# Antibody mutations at a sigma-70 region 4 interface

The target was an RNA polymerase sigma-70 region 4 domain-containing protein from the Terrabacteria group.

Target (residues unprefixed): MDVTRKRARAWLRMCSRIELDRAMEEARLTEQQREVIELMFTRGLSVVAIKLRCNMDESTVKRILARSYDKIYNVIM

Starting Fv (heavy chain H: and light chain L:, each numbered sequentially): VH: QVHLVQSGAEVKKPGASVKVSCKASGYTFTELAIHWVRQAPGQRLEWMGWIVIDVGLTRYSQKFQDRVTITRDTSASTAYMELSSLRSEDTAVYYCALRDYGYGDYYFGIWGQGTMVTVSS VL: DIVMTQSPDSLAVSLGERATINCKSSQNLFDSSIQKNYLAWYQQKPGQPPKLLFYWASTRASGVPDRFSGSGSGTDFTLTISSLQAEDVAVYYCHQWYGADITFGGGTKVEIK

The predicted pose of the binder on its target:
């Protein structure tokens, strides 16, 4: 994972609830992107747990995360 | 056993800077983040900011962002907090703290012992 | 910023009696998506760092005696010591991490009457 995505993930792990909501709104995350981000960063679900909960392929969850990190990076940096 | 050990007490004059160190042990230093919190005598705790050790990402509270710099040295398992342009109201005990384990959590289960910084003319 | 207001500022309680500490936030700390409140309680004795008592408002930290309880939701939270002991003399702080900056209450000093 490249450095910009690593920094976005680090920010998402550290941000407050209000910061998270503002970043997701400003980044214009889709409903699906928002759901996956919330499951991972507020409820602590793994990729495998998210795939089972959302009835997705593991590769699909990873693509949603990657795109979400790209969008989040653009509004926090 | 997770421990945070801070540098010793400091006496500074107004206008100077102070750099407090926080040495971590008992866990993989690059896996977590370190927060800095201060407390003036008889006053409430004030959060100053955090650093994610792995990527060096920082965030500072709005009150301190113009004067605080948080850094780390991964080879020494040590984080640092530097506060510049000191004034008498910066007299406080400065703590480093770890966020307890879990996603999205900002509660602090592990604290350093504190570093008293006294700013006097 | 989310303002945390504690009451009372100080409290004198006889040994073995109940101590009740209140914390009020200027904004709702409850997150319905996770069913949790972004509030923690700390105990601080002179010359020591804070010690975590409760997080998520009511989840007990390791090693905290049963006589302590945390309750409340939304904007109103309570820390209760059911039977005050001598070692419970301290200042108690609430704090929130819902807002952009972490903020703490002003503290409640608990003393033996």
């Amino acid at each position: 994972m490249d450095v910009t995505r690593k920094r976005a993930r680090a920010w998402l792990r550290m941000c407050s609830r209000i910061e998270l909501d503002r970043a997701m709104e400003e980044a214009r995350l889709t409903e699906q992107q928002r759901e996956v981000i919330e499951l991972m960063f507020t409820r602590g679900l793994s990729v495998v747990a998210i795939k089972l909960r959302c009835n997705m392929d593991e590769s699909t969850v990873k693509r949603i995360l990657a795109r979400s990190y790209d969008k989040i990076y653009n509004v926090i940096m | 056993q997770v421990h945070l050990v801070q540098s010793g007490a400091e006496v500074k004059k107004p206008g100077a800077s102070v750099k407090v160190s926080c040495k971590a042990s008992g866990y993989t230093f690059t896996e977590l983040a370190i927060h800095w919190v201060r407390q003036a005598p008889g006053q409430r705790l004030e959060w100053m900011g955090w650093i994610v050790i792995d990527v060096g990402l920082t965030r500072y509270s709005q009150k301190f962002q113009d004067r605080v710099t948080i850094t780390r040295d991964t080879s020494a398992s040590t984080a640092y907090m530097e506060l510049s342009s000191l004034r008498s109201e910066d007299t406080a005990v400065y703590y480093c703290a770890l966020r307890d384990y879990g996603y999205g959590d900002y509660y602090f289960g592990i604290w350093g012992q504190g570093t008293m910084v006294t700013v006097s003319s | 910023d989310i303002v945390m207001t504690q009451s009372p500022d100080s409290l004198a309680v006889s040994l073995g009696e109940r101590a009740t500490i209140n914390c009020k936030s200027s904004q709702n700390l409850f997150d319905s998506s996770i069913q949790k409140n972004y509030l923690a309680w700390y105990q601080q004795k002179p010359g020591q760092p804070p010690k975590l008592l409760f997080y998520w408002a009511s989840t007990r930290a390791s090693g905290v005696p049963d006589r302590f309880s945390g309750s409340g939701s939304g904007t109103d939270f309570t820390l209760t010591i059911s039977s005050l002991q001598a070692e419970d003399v301290a200042v108690y702080y609430c704090h929130q991490w819902y807002g952009a900056d972490i903020t703490f209450g002003g503290g409640t000093k608990v003393e033996i009457k």

All structures and binding effects were computed, not measured.

## 1. H:G104Y, L:D31E, L:G99P

H:Gly104 in CDR-H3 grazed Arg13 and Phe41, L:Asp31 formed a salt bridge with Arg17, and the L:Gly99 backbone hydrogen-bonded to Ser16. Incorporating the three mutations was predicted to reduce affinity sharply. No reliable pose emerged, although replacing two glycines may have strained the loops. The starting design remained the current lead.

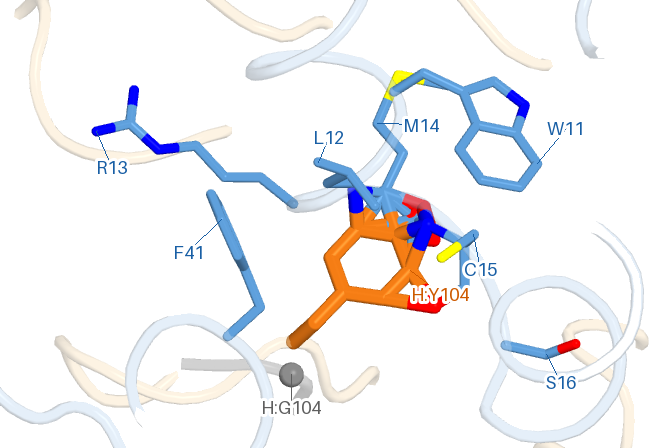
H:G104Y near Arg13, Met14 and Phe41, with the old side chain gray, the new one orange and target residues blue. These views use one predicted model apiece and draw its polar contacts as dashes; the text goes by what most predictions agree on, which may be fewer bonds.

## 2. H:V55M, H:L57F, L:A100L

In CDR-H2, H:Val55 lay against Arg7 and hydrogen-bonded to it through the backbone, while H:Leu57 covered Arg7, Ala10 and Trp11. L:Ala100 touched Glu19. Together, the mutations appeared to strongly disfavor predicted binding. The complex could not be placed with confidence, possibly because three larger side chains crowded it.

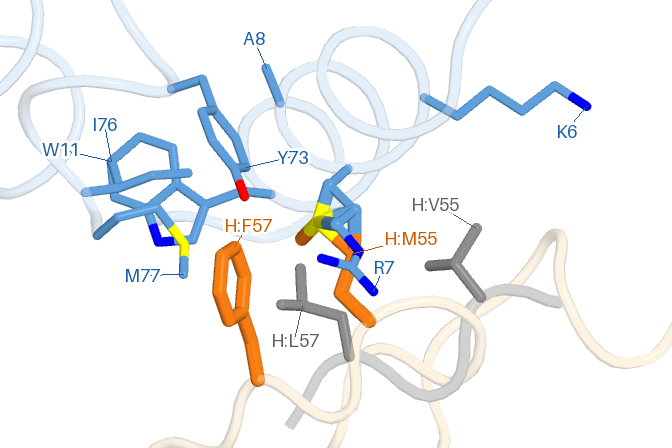
H:L57F and H:V55M near Lys6, Arg7 and Trp11.

## 3. H:L57F, L:Y38H

H:Leu57 rested on the helix bearing Arg7, Ala10 and Trp11, and L:Tyr38 in CDR-L1 flanked Arg17. This mutant was expected to bind less avidly than the current lead. H:Phe57 exchanged Ala10 for Ile76, and L:His38 made no stable contact. L:Ser33 gained a hydrogen bond to Arg17, which apparently did not make up for the lost packing.

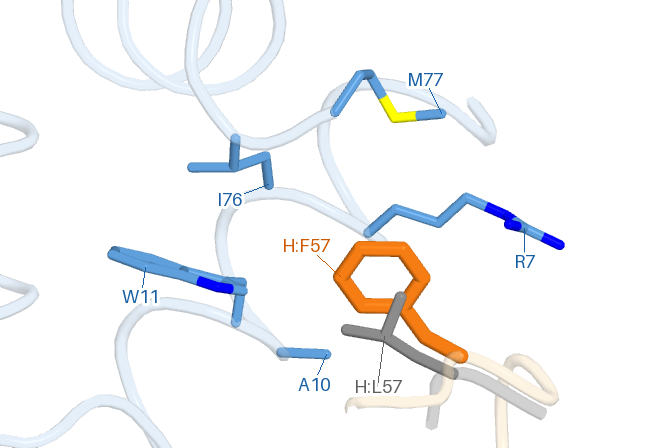
H:L57F beside Arg7, Ala10, Trp11 and Ile76.

## 4. H:V55Y, H:Y106M

H:Val55 contacted Arg7, while H:Tyr106 lay against Met14 and Cys15 and hydrogen-bonded to the Met14 backbone. Per the model, the pair probably lowered affinity greatly. Without a dependable pose, the cause remained unclear.

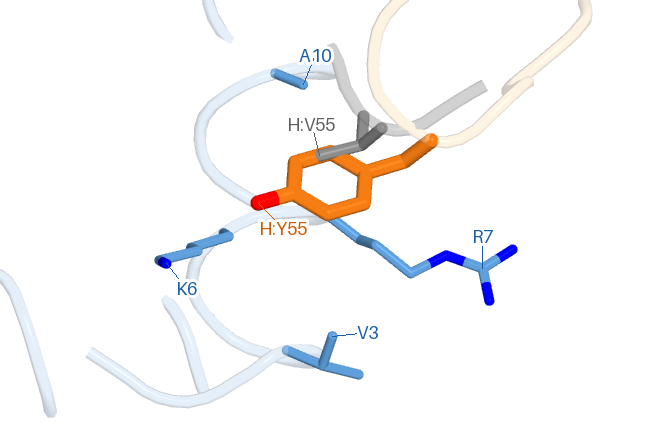
H:V55Y near Lys6, Arg7 and Ala10.

## 5. L:Y98R, L:G99E, L:A100E

These consecutive CDR-L3 residues contacted Arg17 and Ile18, Ser16, and Glu19, respectively, with L:Tyr98 also forming backbone-to-backbone hydrogen bonds. When the mutations were introduced, the modelled complex was much weaker. It had no well-defined pose. Placing arginine near Arg17 and glutamate near Glu19 may have caused repulsion.

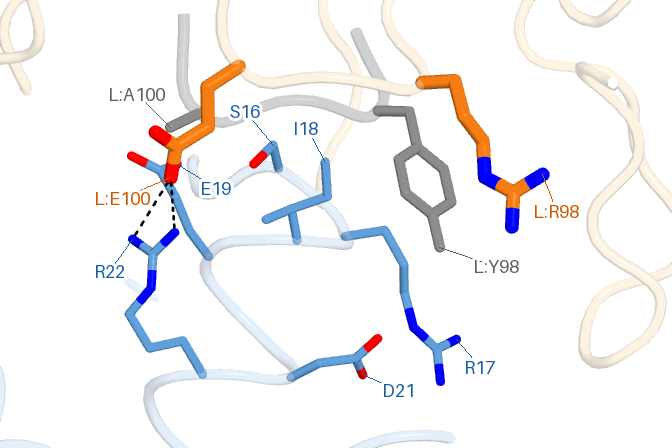
L:Y98R and L:A100E near Arg17, Ile18 and Glu19.

## 6. H:T30D, H:R99H, L:I34R

H:Thr30 had no stable contact, and L:Ile34 touched Thr42. H:Arg99 lay against Met14 and hydrogen-bonded to the Arg13 backbone, bringing two positive charges close together. The substitutions enhanced predicted affinity, and this mutant became the current lead.

H:His99 retained the Met14 contact, giving up the hydrogen bond but probably relieving repulsion. L:Arg34 still touched Thr42 and added a hydrogen bond to its backbone. H:Asp30 made no stable contact in this structure. The individual contributions were not separated.

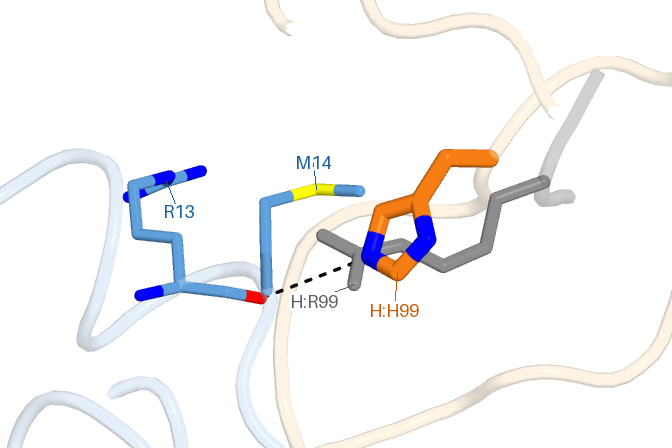
H:R99H beside Arg13 and Met14.

## 7. H:G104K, L:W97P

H:Gly104 had no persistent contact in the current lead, and L:Trp97 only brushed Ser16 and Arg17. Incorporating both mutations was predicted to boost affinity, and both were carried forward. H:Lys104 reached Phe41 and Thr42 and hydrogen-bonded to the Cys15 backbone, while L:Pro97 stayed peripheral. The long, flexible lysine may have helped by reaching additional surface.

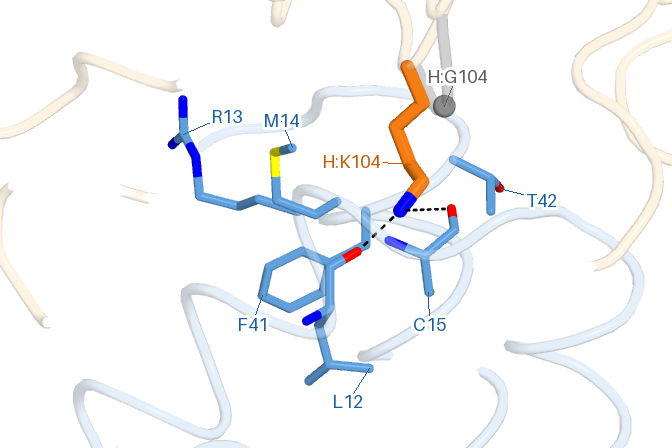
H:G104K near Cys15, Phe41 and Thr42.

## 8. H:Y106N, L:P97A

H:Tyr106 now covered Met14, Cys15 and Ser16 and hydrogen-bonded to their backbone, whereas L:Pro97 grazed Ser16 and Arg17. Taken together, the mutations appeared to favor predicted binding, giving a new current lead.

H:Asn106 and L:Ala97 made only marginal contact, although H:Trp50 gained packing against Trp11. The contacts did not readily explain the improvement, but the smaller residues may have let the loops settle differently.

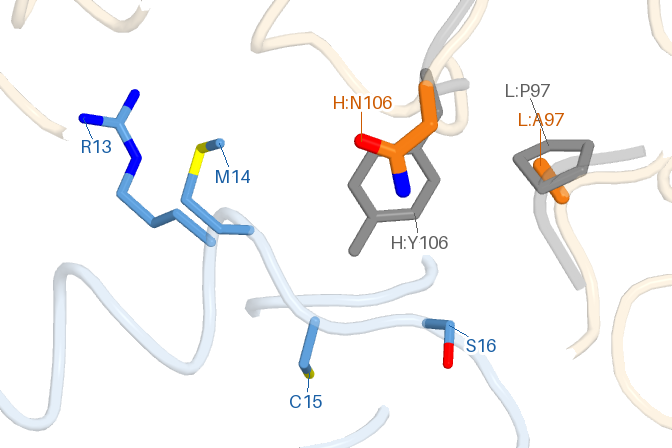
H:Y106N and L:P97A near Met14, Cys15 and Ser16.

## 9. L:Q27R, L:Y98F

L:Gln27 skimmed Ile18, while L:Tyr98 lay across Arg17 and Ile18 with a backbone-to-backbone hydrogen bond to Ile18. The mutant was expected to bind about as well as the current lead, which was retained. L:Arg27 had no stable contact, and L:Phe98 preserved the tyrosine's interactions, suggesting that the hydroxyl was dispensable.

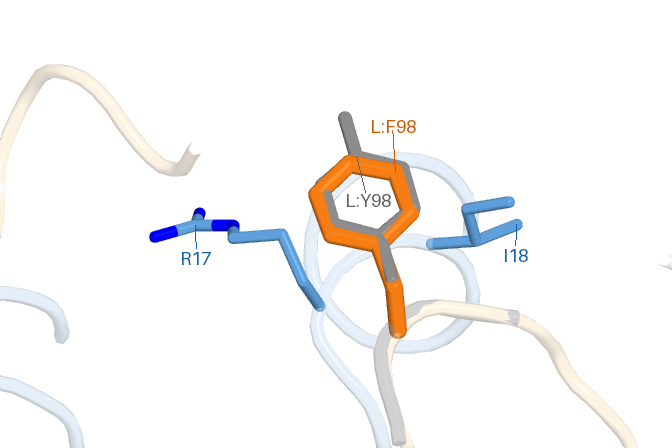
L:Y98F beside Arg17 and Ile18.

## 10. H:L57S, H:N106L

H:Leu57 covered Arg7, Ala10 and Trp11, and H:Asn106 grazed Met14 and Cys15. Per the model, these mutations probably lowered affinity substantially. H:Leu106 packed against Met14, but H:Ser57 scarcely reached Arg7. The H:Val55 hydrogen bond to Arg7 disappeared, as did a salt bridge that H:Asp30 made with Arg13 in the current lead. Serine was probably too small and polar to cover this helix face.

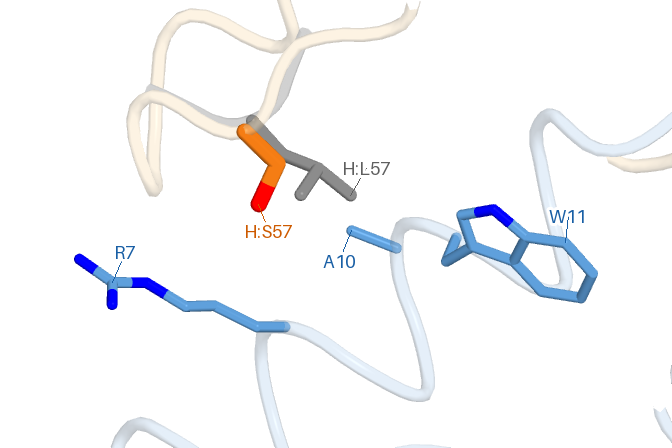
H:L57S near Arg7, Ala10 and Trp11.

## 11. H:Y101R, L:Y38F, L:Y98W

H:Tyr101 in CDR-H3 rested against Arg13 and Met14, L:Tyr38 against Arg17, and L:Tyr98 against Arg17 and Ile18. With the three mutations introduced, the predicted complex was far weaker. Neither H:Arg101 nor L:Phe38 held a contact, and L:Trp98 kept its packing but lost the backbone hydrogen bond. Arg13 may have repelled the new arginine, and the larger ring may have displaced CDR-L3.

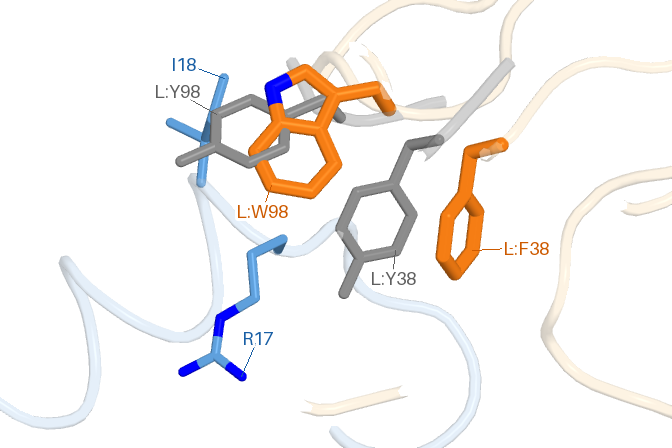
L:Y98W and L:Y38F near Arg17 and Ile18.

## 12. H:A33Y, H:L57A

H:Ala33 in CDR-H1 abutted Met14, and H:Leu57 contacted Arg7, Ala10 and Trp11. The substitutions greatly reduced computed affinity. No credible pose was obtained. Tyrosine may have crowded Met14 while alanine left the neighboring surface uncovered.

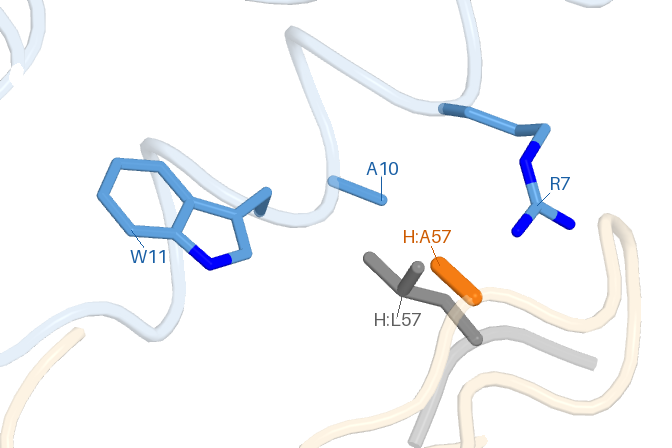
H:L57A near Arg7, Ala10 and Trp11.

## 13. H:Y101D, L:R34S, L:Y98N

H:Tyr101 contacted Arg13 and Met14, L:Arg34 engaged Thr42, and L:Tyr98 covered Arg17 and Ile18. Incorporating these mutations was predicted to reduce affinity sharply. H:Asp101 made no stable contact despite its charge being opposite to that of Arg13, and L:Ser34 lost the Thr42 hydrogen bond. L:Asn98 kept only the backbone bond to Ile18. Short polar residues apparently could not replace the lost packing.

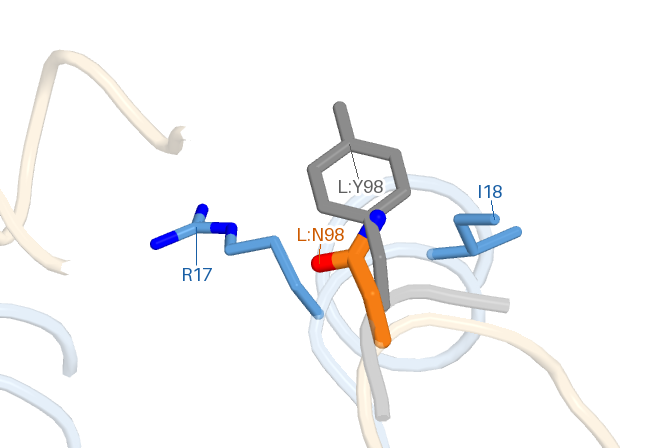
L:Y98N near Arg17 and Ile18.

## 14. H:A33L, L:Y98E

H:Ala33 touched Met14, and L:Tyr98 lay across Arg17 and Ile18. In the predictions, the pair appeared to strongly disfavor binding. The pose shifted and L:Glu98 lost contact. H:Leu33 still touched Met14, but H:Val52 no longer did. Added bulk at Met14, loss of the aromatic ring, or both may have moved the target.

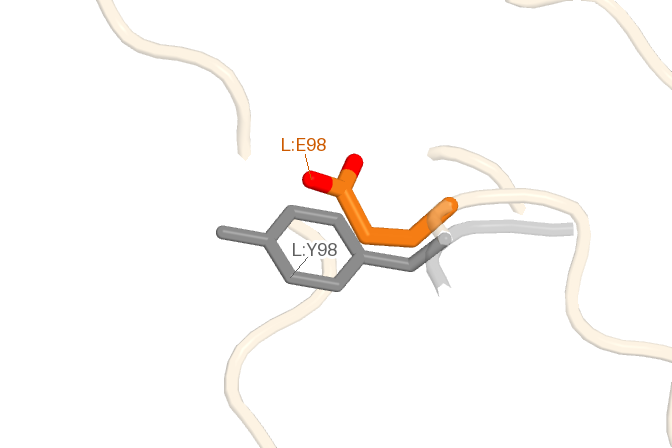
L:Y98E with the previous binder overlaid on the new pose, where no target residue is close enough to be drawn.

## 15. H:H99Q, L:Y98F

H:His99 lay against Met14, and L:Tyr98 against Arg17 and Ile18. This mutant was expected to bind less avidly than the current lead. Both new residues preserved these contacts, but H:Asp30 and H:Tyr101 disengaged from Arg13, and H:Trp50 from Trp11. Since L:Y98F had appeared tolerated in mutant 9, H:H99Q was the likelier cause, perhaps by rearranging CDR-H3.

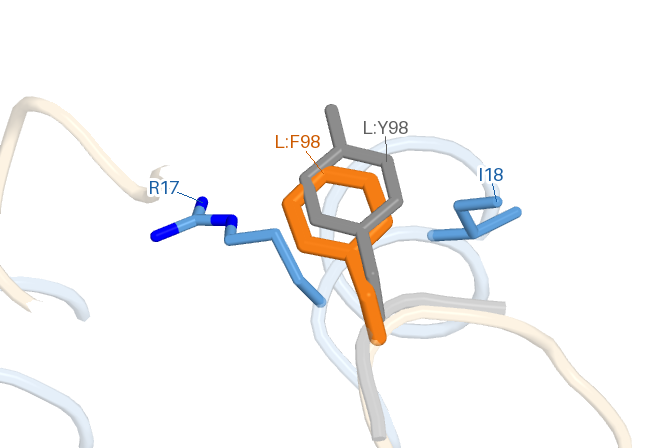
L:Y98F alongside Arg17 and Ile18.

## 16. H:W50V, L:Y98S

H:Trp50 in CDR-H2 spanned Trp11 and Met14, and L:Tyr98 spanned Arg17 and Ile18. Per the model, the mutations probably lowered affinity greatly. The pose shifted, with H:Val50 touching only Met14 and L:Ser98 barely reaching its partners. Removing a large aromatic surface from each chain probably loosened the fit.

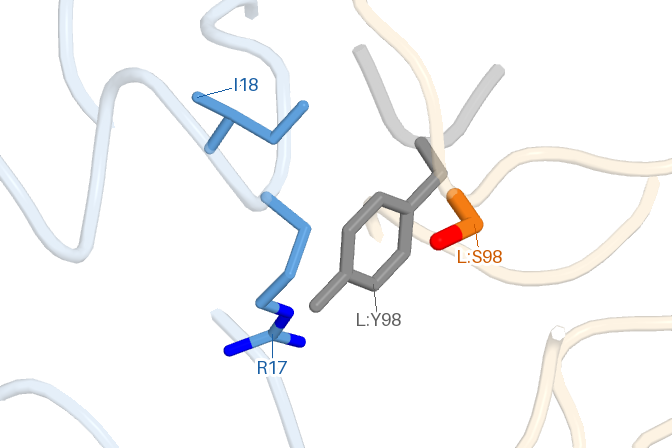
L:Y98S near Arg17 and Ile18.

## 17. H:A33N, H:V55Q

H:Ala33 contacted Met14, and H:Val55 contacted Arg7. When both were mutated, the modelled complex was much weaker. H:Asn33 still touched Met14, and H:Gln55 kept its hold on Arg7 while adding Lys6 and Ala10. However, H:His99 lost Met14, and H:Asp30 and H:Tyr101 lost Arg13. A larger, polar residue beside the hydrophobic Met14 may have disturbed this cluster.

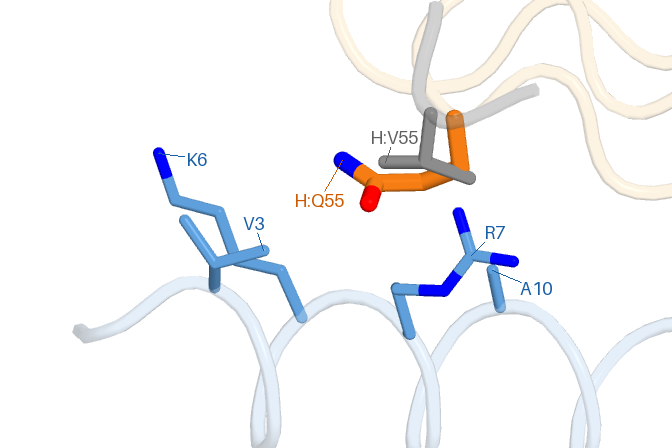
H:V55Q near Lys6, Arg7 and Ala10.

## Final design and interface requirements

Mutant 8 was the best overall, with a confidently modelled interface and much stronger predicted binding than the starting design. It carried H:T30D, H:R99H, H:G104K, H:Y106N, L:I34R and L:W97A.

Final sequence: VH: QVHLVQSGAEVKKPGASVKVSCKASGYTFDELAIHWVRQAPGQRLEWMGWIVIDVGLTRYSQKFQDRVTITRDTSASTAYMELSSLRSEDTAVYYCALHDYGYKDNYFGIWGQGTMVTVSS VL: DIVMTQSPDSLAVSLGERATINCKSSQNLFDSSRQKNYLAWYQQKPGQPPKLLFYWASTRASGVPDRFSGSGSGTDFTLTISSLQAEDVAVYYCHQAYGADITFGGGTKVEIK

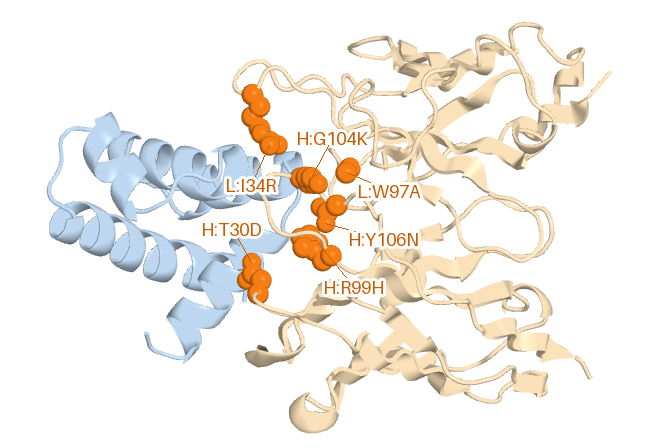
The final complex, with the target pale blue, the binder pale orange and side chains differing from the start as orange spheres.

Because mutations were always combined, preferences at individual positions remained inferences. The predictions favored enclosing Met14 with a small H:Ala33, hydrophobic H:Trp50 and H:Val52, and the rings of H:His99 and H:Tyr101. On the Arg7, Ala10 and Trp11 face, they favored the medium-sized aliphatic residues H:Val55 and H:Leu57. Arg17 and Ile18 were best served by tyrosine or phenylalanine at L:98, with L:Tyr38 alongside and L:Gly99 bonded to Ser16.

Complementary charges surrounded this core: H:Asp30 and H:Glu31 paired with Arg13, L:Asp31 with Arg17, and H:Arg59 with Glu19. L:Arg34 reached the Thr42 backbone. The predictions argued against enlarging H:Ala33, departing from valine and leucine at H:55 and H:57, replacing the contacting aromatic rings with small or charged residues, and placing arginine close to Arg13 or Arg17.